Antibody substitutions against rice elicitor-responsive protein 3

The target is elicitor-responsive protein 3 from Oryza sativa subsp. indica: MVQGTLEVLLVGAKGLENTDYLCNMDPYAVLKCRSQEQKSSVASGKGSDPEWNETFMFSVTHNATELIIKLMDSDSGTDDDFVGEATISLEAIYTEGSIPPTVYNVVKEEEYRGEIKVGLTFTPEDDRDRGLSEEDIGGWKQSS

The starting antibody Fv, numbered sequentially along each chain: VH: EVTLKESGPALVKPTQTLTLTCTFSGFSLSTAGFNVGWIRQPPGKALEWLANINLKDKKYYNPSLKNRLTISKDTSKNQVVLTMTNMDPVDTATYYCARRAHFGFGVWGQGTMVTVSS VL: DIQMTQSPSSLSASVGDRVTITCLASEDIYVVLAWYQQKPGKAPKLLIYAASKLESGVPSRFSGSGSGTDYTLTISSLQPEDFATYYCQQMVGPPWTFGGGTKVEIK

The two are predicted to dock like this:
């Protein structure tokens, strides 16, 4: 059972495509890990190549296996458009502890919509915060 | 609280092999995200990264010293071990072990001074 | 290998001065830069990670900025306890190289 803090560095994206619009995009990212959700700032005026350089912290409990990053286009007159999403497996971060900025595909309906660059680091909680150990299988819990 | 402590000889003769041990508490070799490395600093000089080892035993070495370094885990003792062959007086330095966190080395041992002389 | 060029190599300043230290990377490091403070006879202490994020317990007079290849550590009002050597380090990929250091002398 893995418990700790996942810290996500959202560097930026390149080549974002939203074929439904002729104007420049104002992209932002929505990051989701299990039930937790956080939003980046809106990259106004950057079009298809936004830069964020923003960090996000997620509490990781139980078997969190992936980070989902949705790219949205902010629209001042209507609902925001979904550009695409990237899915990042968390297996490697639990092995490495830190993964440098790496490129991931952004897809919508299995079609390429650009790429994002994301770095990861994982800080585990100590053994005391995990709750139960293998010796607790017998139905008692050390409380003193 | 996470702590690390280096141990090893204070004096080594030229050509001998240096073996350093990193002992730590607050985490273990099996802790998810485990990543421990070694950094050295010659007296009055800059820091130099040497090697790292991760949870799945993947090893990273400074290419300028690759043929001389071995990093490993001692699972029976919950320790990380660094071995450096063919020591030379220019290798005289304080040697640190440190834990990776937050895109950096977040927790350092106090360091151990190793002098290489005849 | 990514080379880190740190400047100045040393400086002298008075208590209360604003101090700026720069670190140049030989290629883009995507803000994956750490700053360390090292006092004489002590191990380095992580101050800033990801170019601008303060490590827990670090005084707010320390700040970091930059992107691409150019990075800066600023001490907004120098204090006597800030006498130390400061190092940058790129953490984007091995070998995880350090800058040459900046010795800050108070006076």

Every structure and change in binding described here is a computational prediction, not an experimental observation.

We begin with light-chain V31->A. This CDR-L1 valine rests against target L9 and N53. If we swap in alanine, does the binder hold onto the target any differently? Yes, it is predicted to lose much of its hold. No reliable bound arrangement emerges, so we can only infer that alanine is too short to cover the same surface. We keep the starting design.

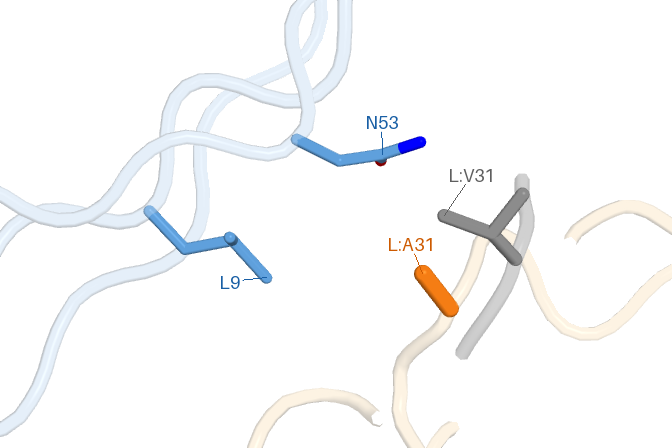
Light-chain V31->A beside target L9 and N53, with the old side chain gray, the new one orange and target residues blue. Dashes in these pictures mark polar contacts in a single prediction; the discussion ignores those that don't recur across predictions.

Heavy-chain R99, in CDR-H3, only grazes target P124. Could R99->V cost the binder some of its grip? Yes, the predicted grip loosens sharply, and the antibody cannot be placed on the target with confidence. So faint a contact does not explain so large a loss; perhaps the arginine helps shape its own loop. The starting design remains the running best.

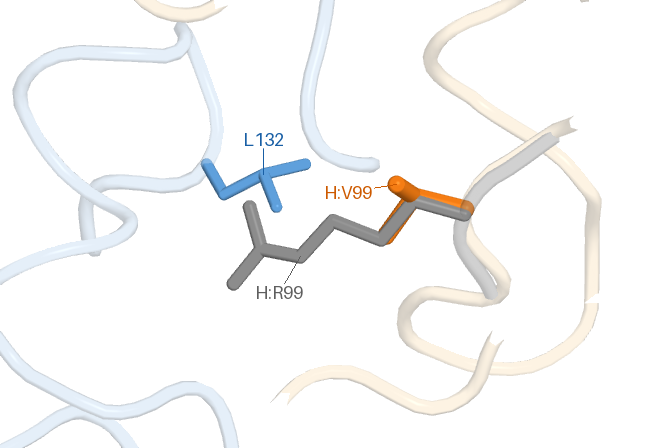
Heavy-chain R99->V with target L132, the old binder laid onto the new pose.

In CDR-H1, heavy-chain A32 touches target V2. Would you expect A32->P to help this binder engage the target? Yes, the prediction is that it should help. Proline keeps the contact with target V2 and reaches target H62 as well. Its ring offers more nonpolar surface and restricts the backbone, and either property may help the loop settle here. This variant becomes the running best.

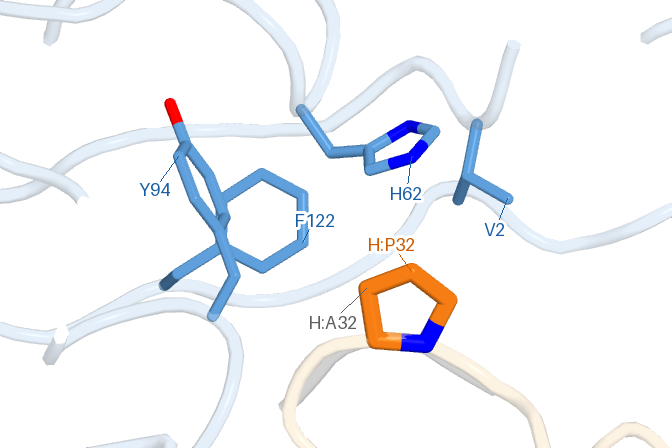
Heavy-chain A32->P among target V2, H62, Y94 and F122.

With that proline in place, the next round returns to light-chain V31, still lying against target L9 and N53. Is V31->A likely to make this binder stickier? No, it is predicted to be far less sticky. Alanine touches target N53 but no longer reaches L9. Elsewhere, heavy-chain R99 leaves target P124, and the first heavy-chain residues trade a contact with target D126 for others at D127, R130 and G131. The missing hydrophobic contact with L9 is the likeliest cause, and the valine stays.

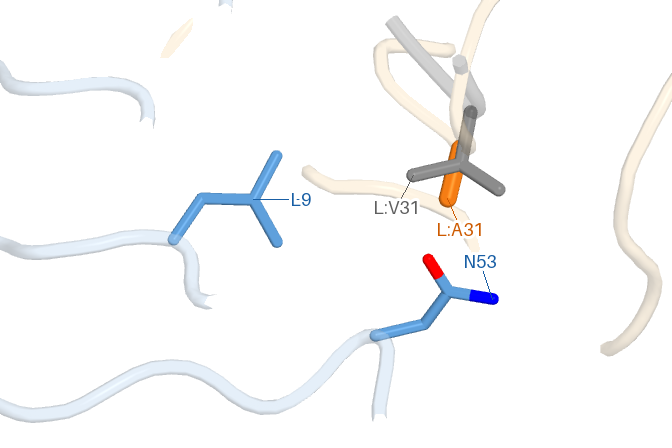
Light-chain V31->A beside target L9 and N53.

Heavy-chain N35, in CDR-H1, hydrogen-bonds to the backbone of target E96. Should N35->H be considered a downgrade from the running best? No, it is computed to be essentially a lateral move. Histidine can also donate a hydrogen bond and preserves this one, which probably explains the tolerance. Heavy-chain R99 slips off target P124, and light-chain Y30 off target P101, at little apparent net cost. The substitution is not carried forward.

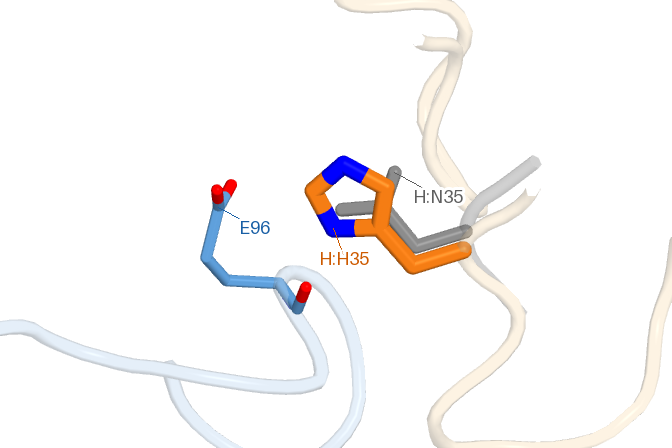
Heavy-chain N35->H beside target E96.

Light-chain S52 sits in CDR-L2 and makes no lasting contact with the target. If we swap in S52->N, does the binder hold on any differently? Not really; the modelled hold is about the same. Asparagine finds no steady partner either, which is presumably why little changes, although a backbone hydrogen bond from heavy-chain E1 to target D126 disappears. We keep the serine.

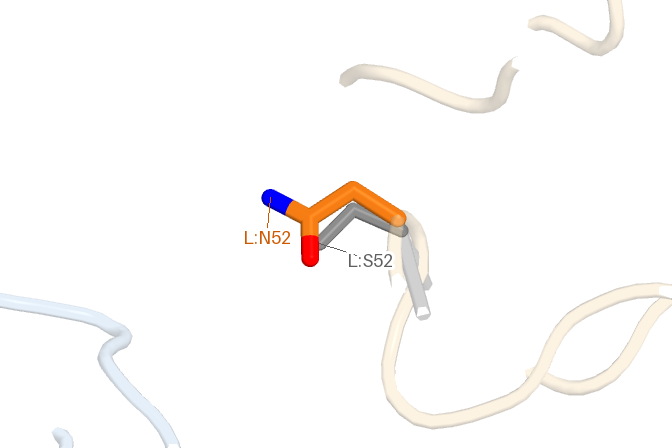
Light-chain S52->N, with no target residue near enough to draw.

Now consider heavy-chain P32, nestled against target V2 and H62. Could P32->G cost the binder some of its grip? Yes, the computed grip loosens greatly, leaving no trustworthy picture of the complex. Glycine removes the side chain and frees the backbone, so it plausibly gives up both the surface and the stiffness that proline supplies, and that alanine supplies in part. Proline stays.

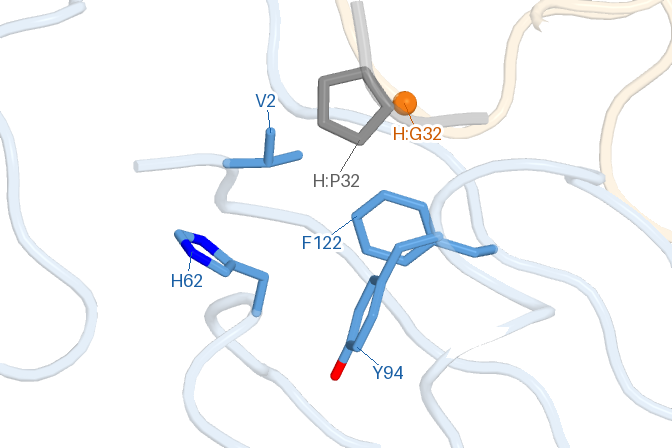
Heavy-chain P32->G among target V2, H62, Y94 and F122.

In CDR-L2, light-chain K53 leans on target T55 and hydrogen-bonds to it. Would you expect K53->N to help the binder engage? Yes, it is predicted to help slightly. Asparagine keeps the hydrogen bond and gives up the packing. The contacts alone do not explain the gain, but a short, neutral side chain may bond to threonine with less loss of freedom than a long lysine. This substitution joins heavy-chain P32 in the running best.

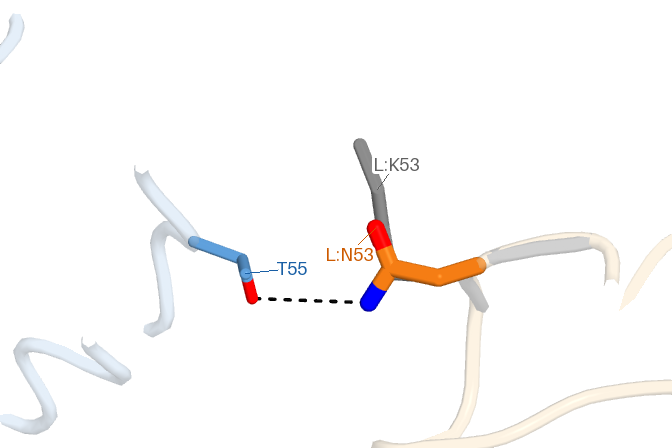
Light-chain K53->N beside target T55, the old binder laid onto the new pose.

Light-chain V31 still meets target L9 and N53 in this design. Is V31->N likely to make the binder stickier? No, we expect it to be much less sticky. Like alanine, asparagine retains target N53 and loses L9. Across the interface, heavy-chain N54 stops packing against target T95 and E96, and heavy-chain R100 loses its hydrogen bond to target S98. Heavy-chain E1 meets target E135, forming a hydrogen bond but bringing like charges together. A smaller residue and a polar one both miss the leucine, suggesting that this position needs valine's hydrophobic bulk. The running best is unchanged.

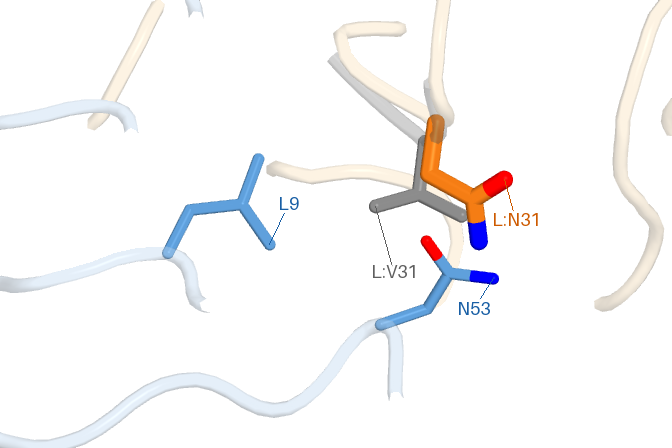
Light-chain V31->N beside target L9 and N53.

Heavy-chain R99 now lies against target P124. Should we count R99->I as a downgrade from the running best? Yes, it is a predicted downgrade. Isoleucine has no stable contact with the target, and light-chain Y30 loses target P101. New contacts, from heavy-chain R100 to target S98 and from light-chain K45 to target D136 and I137, do not compensate. Yet the P124 and P101 contacts also vanish in the heavy-chain N35->H round with little effect, so they are an incomplete explanation. Perhaps isoleucine and valine, both nonpolar and branched near the backbone, suit the base of CDR-H3 poorly. We keep the arginine.

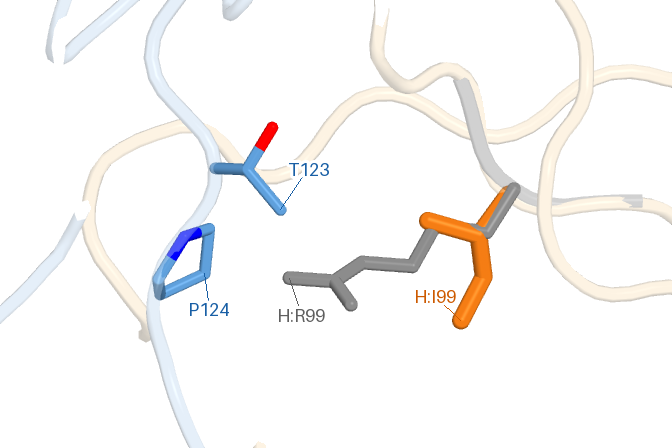
Heavy-chain R99->I beside target T123 and P124.

In the running best, heavy-chain P32 touches target V2, H62 and Y94. If we swap in P32->K, does the hold change? Yes, the predicted hold is far weaker, and no dependable binding geometry is found. A long, charged lysine probably fits badly among these nonpolar and aromatic neighbours, and like glycine it lacks proline's restraint on the backbone. Proline is retained.

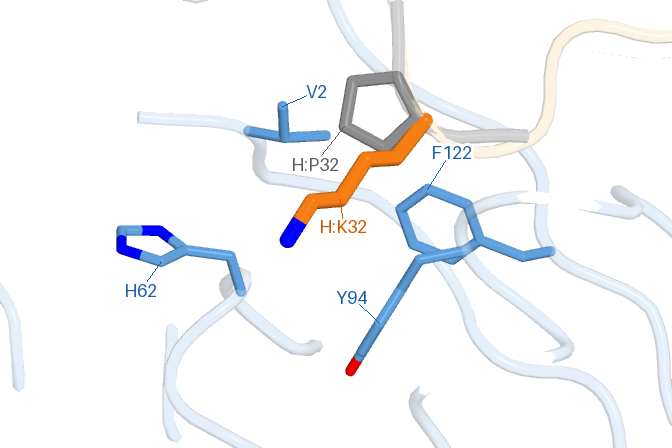
Heavy-chain P32->K among target V2, H62, Y94 and F122.

Light-chain Y49, a framework residue, lies along target E7 and hydrogen-bonds to it. Could Y49->R cost the binder some of its grip? Yes, the modelled grip loosens severely, even though arginine stays against E7 and forms a salt bridge with it. Heavy-chain E1, V2 and A101 pick up target R128, D126 and T123, respectively. Meanwhile, heavy-chain N54 loses its packing with target T95 and E96, and heavy-chain L55 its backbone hydrogen bond with T95. The antibody may be shifting to accommodate the new charge pair at the expense of CDR-H2. Tyrosine stays.

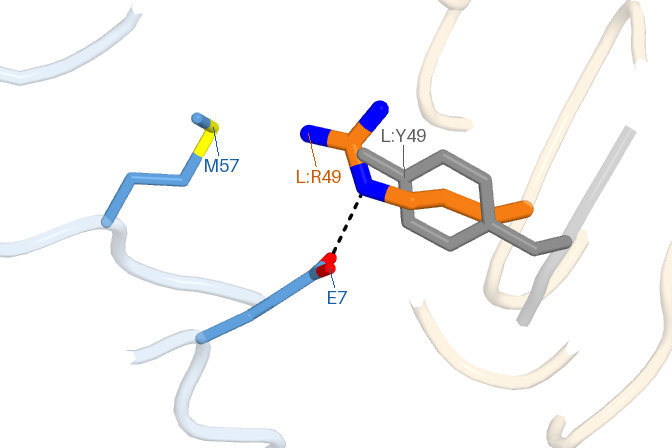
Light-chain Y49->R beside target E7 and M57.

Heavy-chain G33, in CDR-H1, makes a backbone-to-backbone hydrogen bond with target Y94. Would you expect G33->V to help the binder engage? No, it is predicted to hinder engagement badly, and the bound position becomes uncertain. Glycine permits close approaches and backbone angles that valine does not, so a branched side chain probably crowds the target or distorts the loop. We keep the glycine.

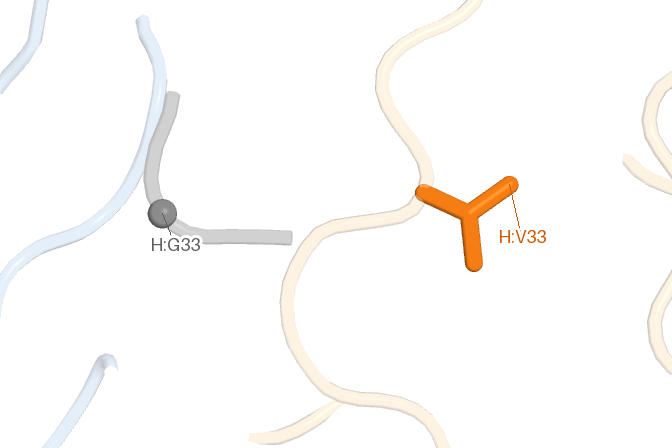
Heavy-chain G33->V, the old binder laid onto the new pose, with no target residue near enough to draw.

In CDR-L3, light-chain V92 just brushes target P100 and P101. Is V92->Y likely to make the binder stickier? Yes, it is predicted to be slightly stickier. Tyrosine settles against both prolines, and since aromatic rings pair well with proline rings, this fuller contact is a plausible cause. Heavy-chain K58 also gains a salt bridge with target E96, which may contribute, while heavy-chain R100 exchanges its hydrogen bond to target S98 for a packing contact. The substitution is kept.

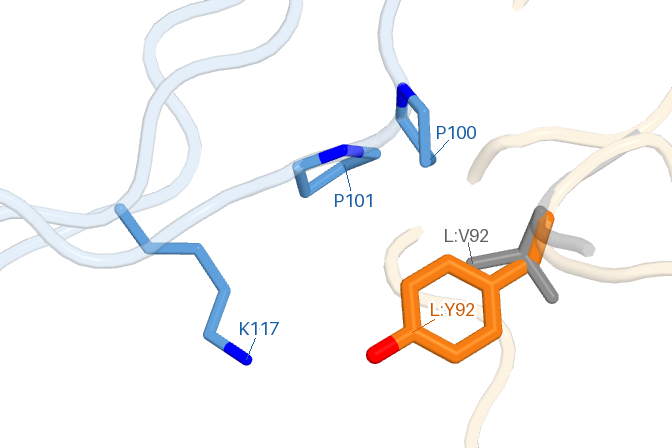
Light-chain V92->Y beside target P100, P101 and K117.

The best design overall carries heavy-chain A32->P and light-chain K53->N/V92->Y. It is predicted to bind far better than the starting design, and its interface is modelled with confidence.

Its sequence is: VH: EVTLKESGPALVKPTQTLTLTCTFSGFSLSTPGFNVGWIRQPPGKALEWLANINLKDKKYYNPSLKNRLTISKDTSKNQVVLTMTNMDPVDTATYYCARRAHFGFGVWGQGTMVTVSS VL: DIQMTQSPSSLSASVGDRVTITCLASEDIYVVLAWYQQKPGKAPKLLIYAASNLESGVPSRFSGSGSGTDYTLTISSLQPEDFATYYCQQMYGPPWTFGGGTKVEIK

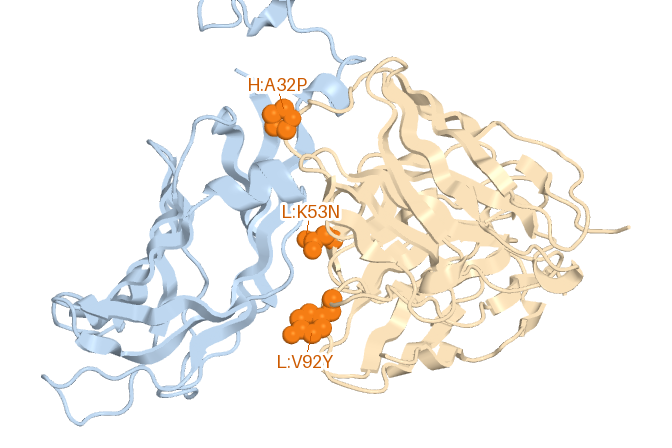
The whole final complex, with the target pale blue, the binder pale orange and the side chains that differ from the start as orange spheres.

So what does this target want from a binder? Around target V2, H62 and Y94, the predictions favor a compact, rigid proline at heavy-chain 32, followed by a glycine whose backbone bonds to Y94. Next door, target T95 meets heavy-chain N54, L55 and K56, while target E96 takes hydrogen bonds from heavy-chain N35, N54 and Y60 and a salt bridge from K58. Of that group only position 35 is varied, and histidine serves about as well there.

On the target's strands, the predictions favor hydrophobic cover for L9, supplied by light-chain V31 alongside the untested heavy-chain F103. They also favor neutral hydrogen-bond partners: tyrosine at light-chain 49 for target E7 and, by a small margin, asparagine at light-chain 53 for target T55. Target P100 and P101 modestly prefer an aromatic tyrosine at light-chain 92, and heavy-chain 99 does best as arginine despite its limited contact.

The predictions argue against shrinking light-chain 31 or making it polar, against glycine or lysine at heavy-chain 32, and against branched nonpolar residues at heavy-chain 33 or 99. They also disfavor arginine at light-chain 49, where an attractive salt bridge comes with lost contacts elsewhere in the interface.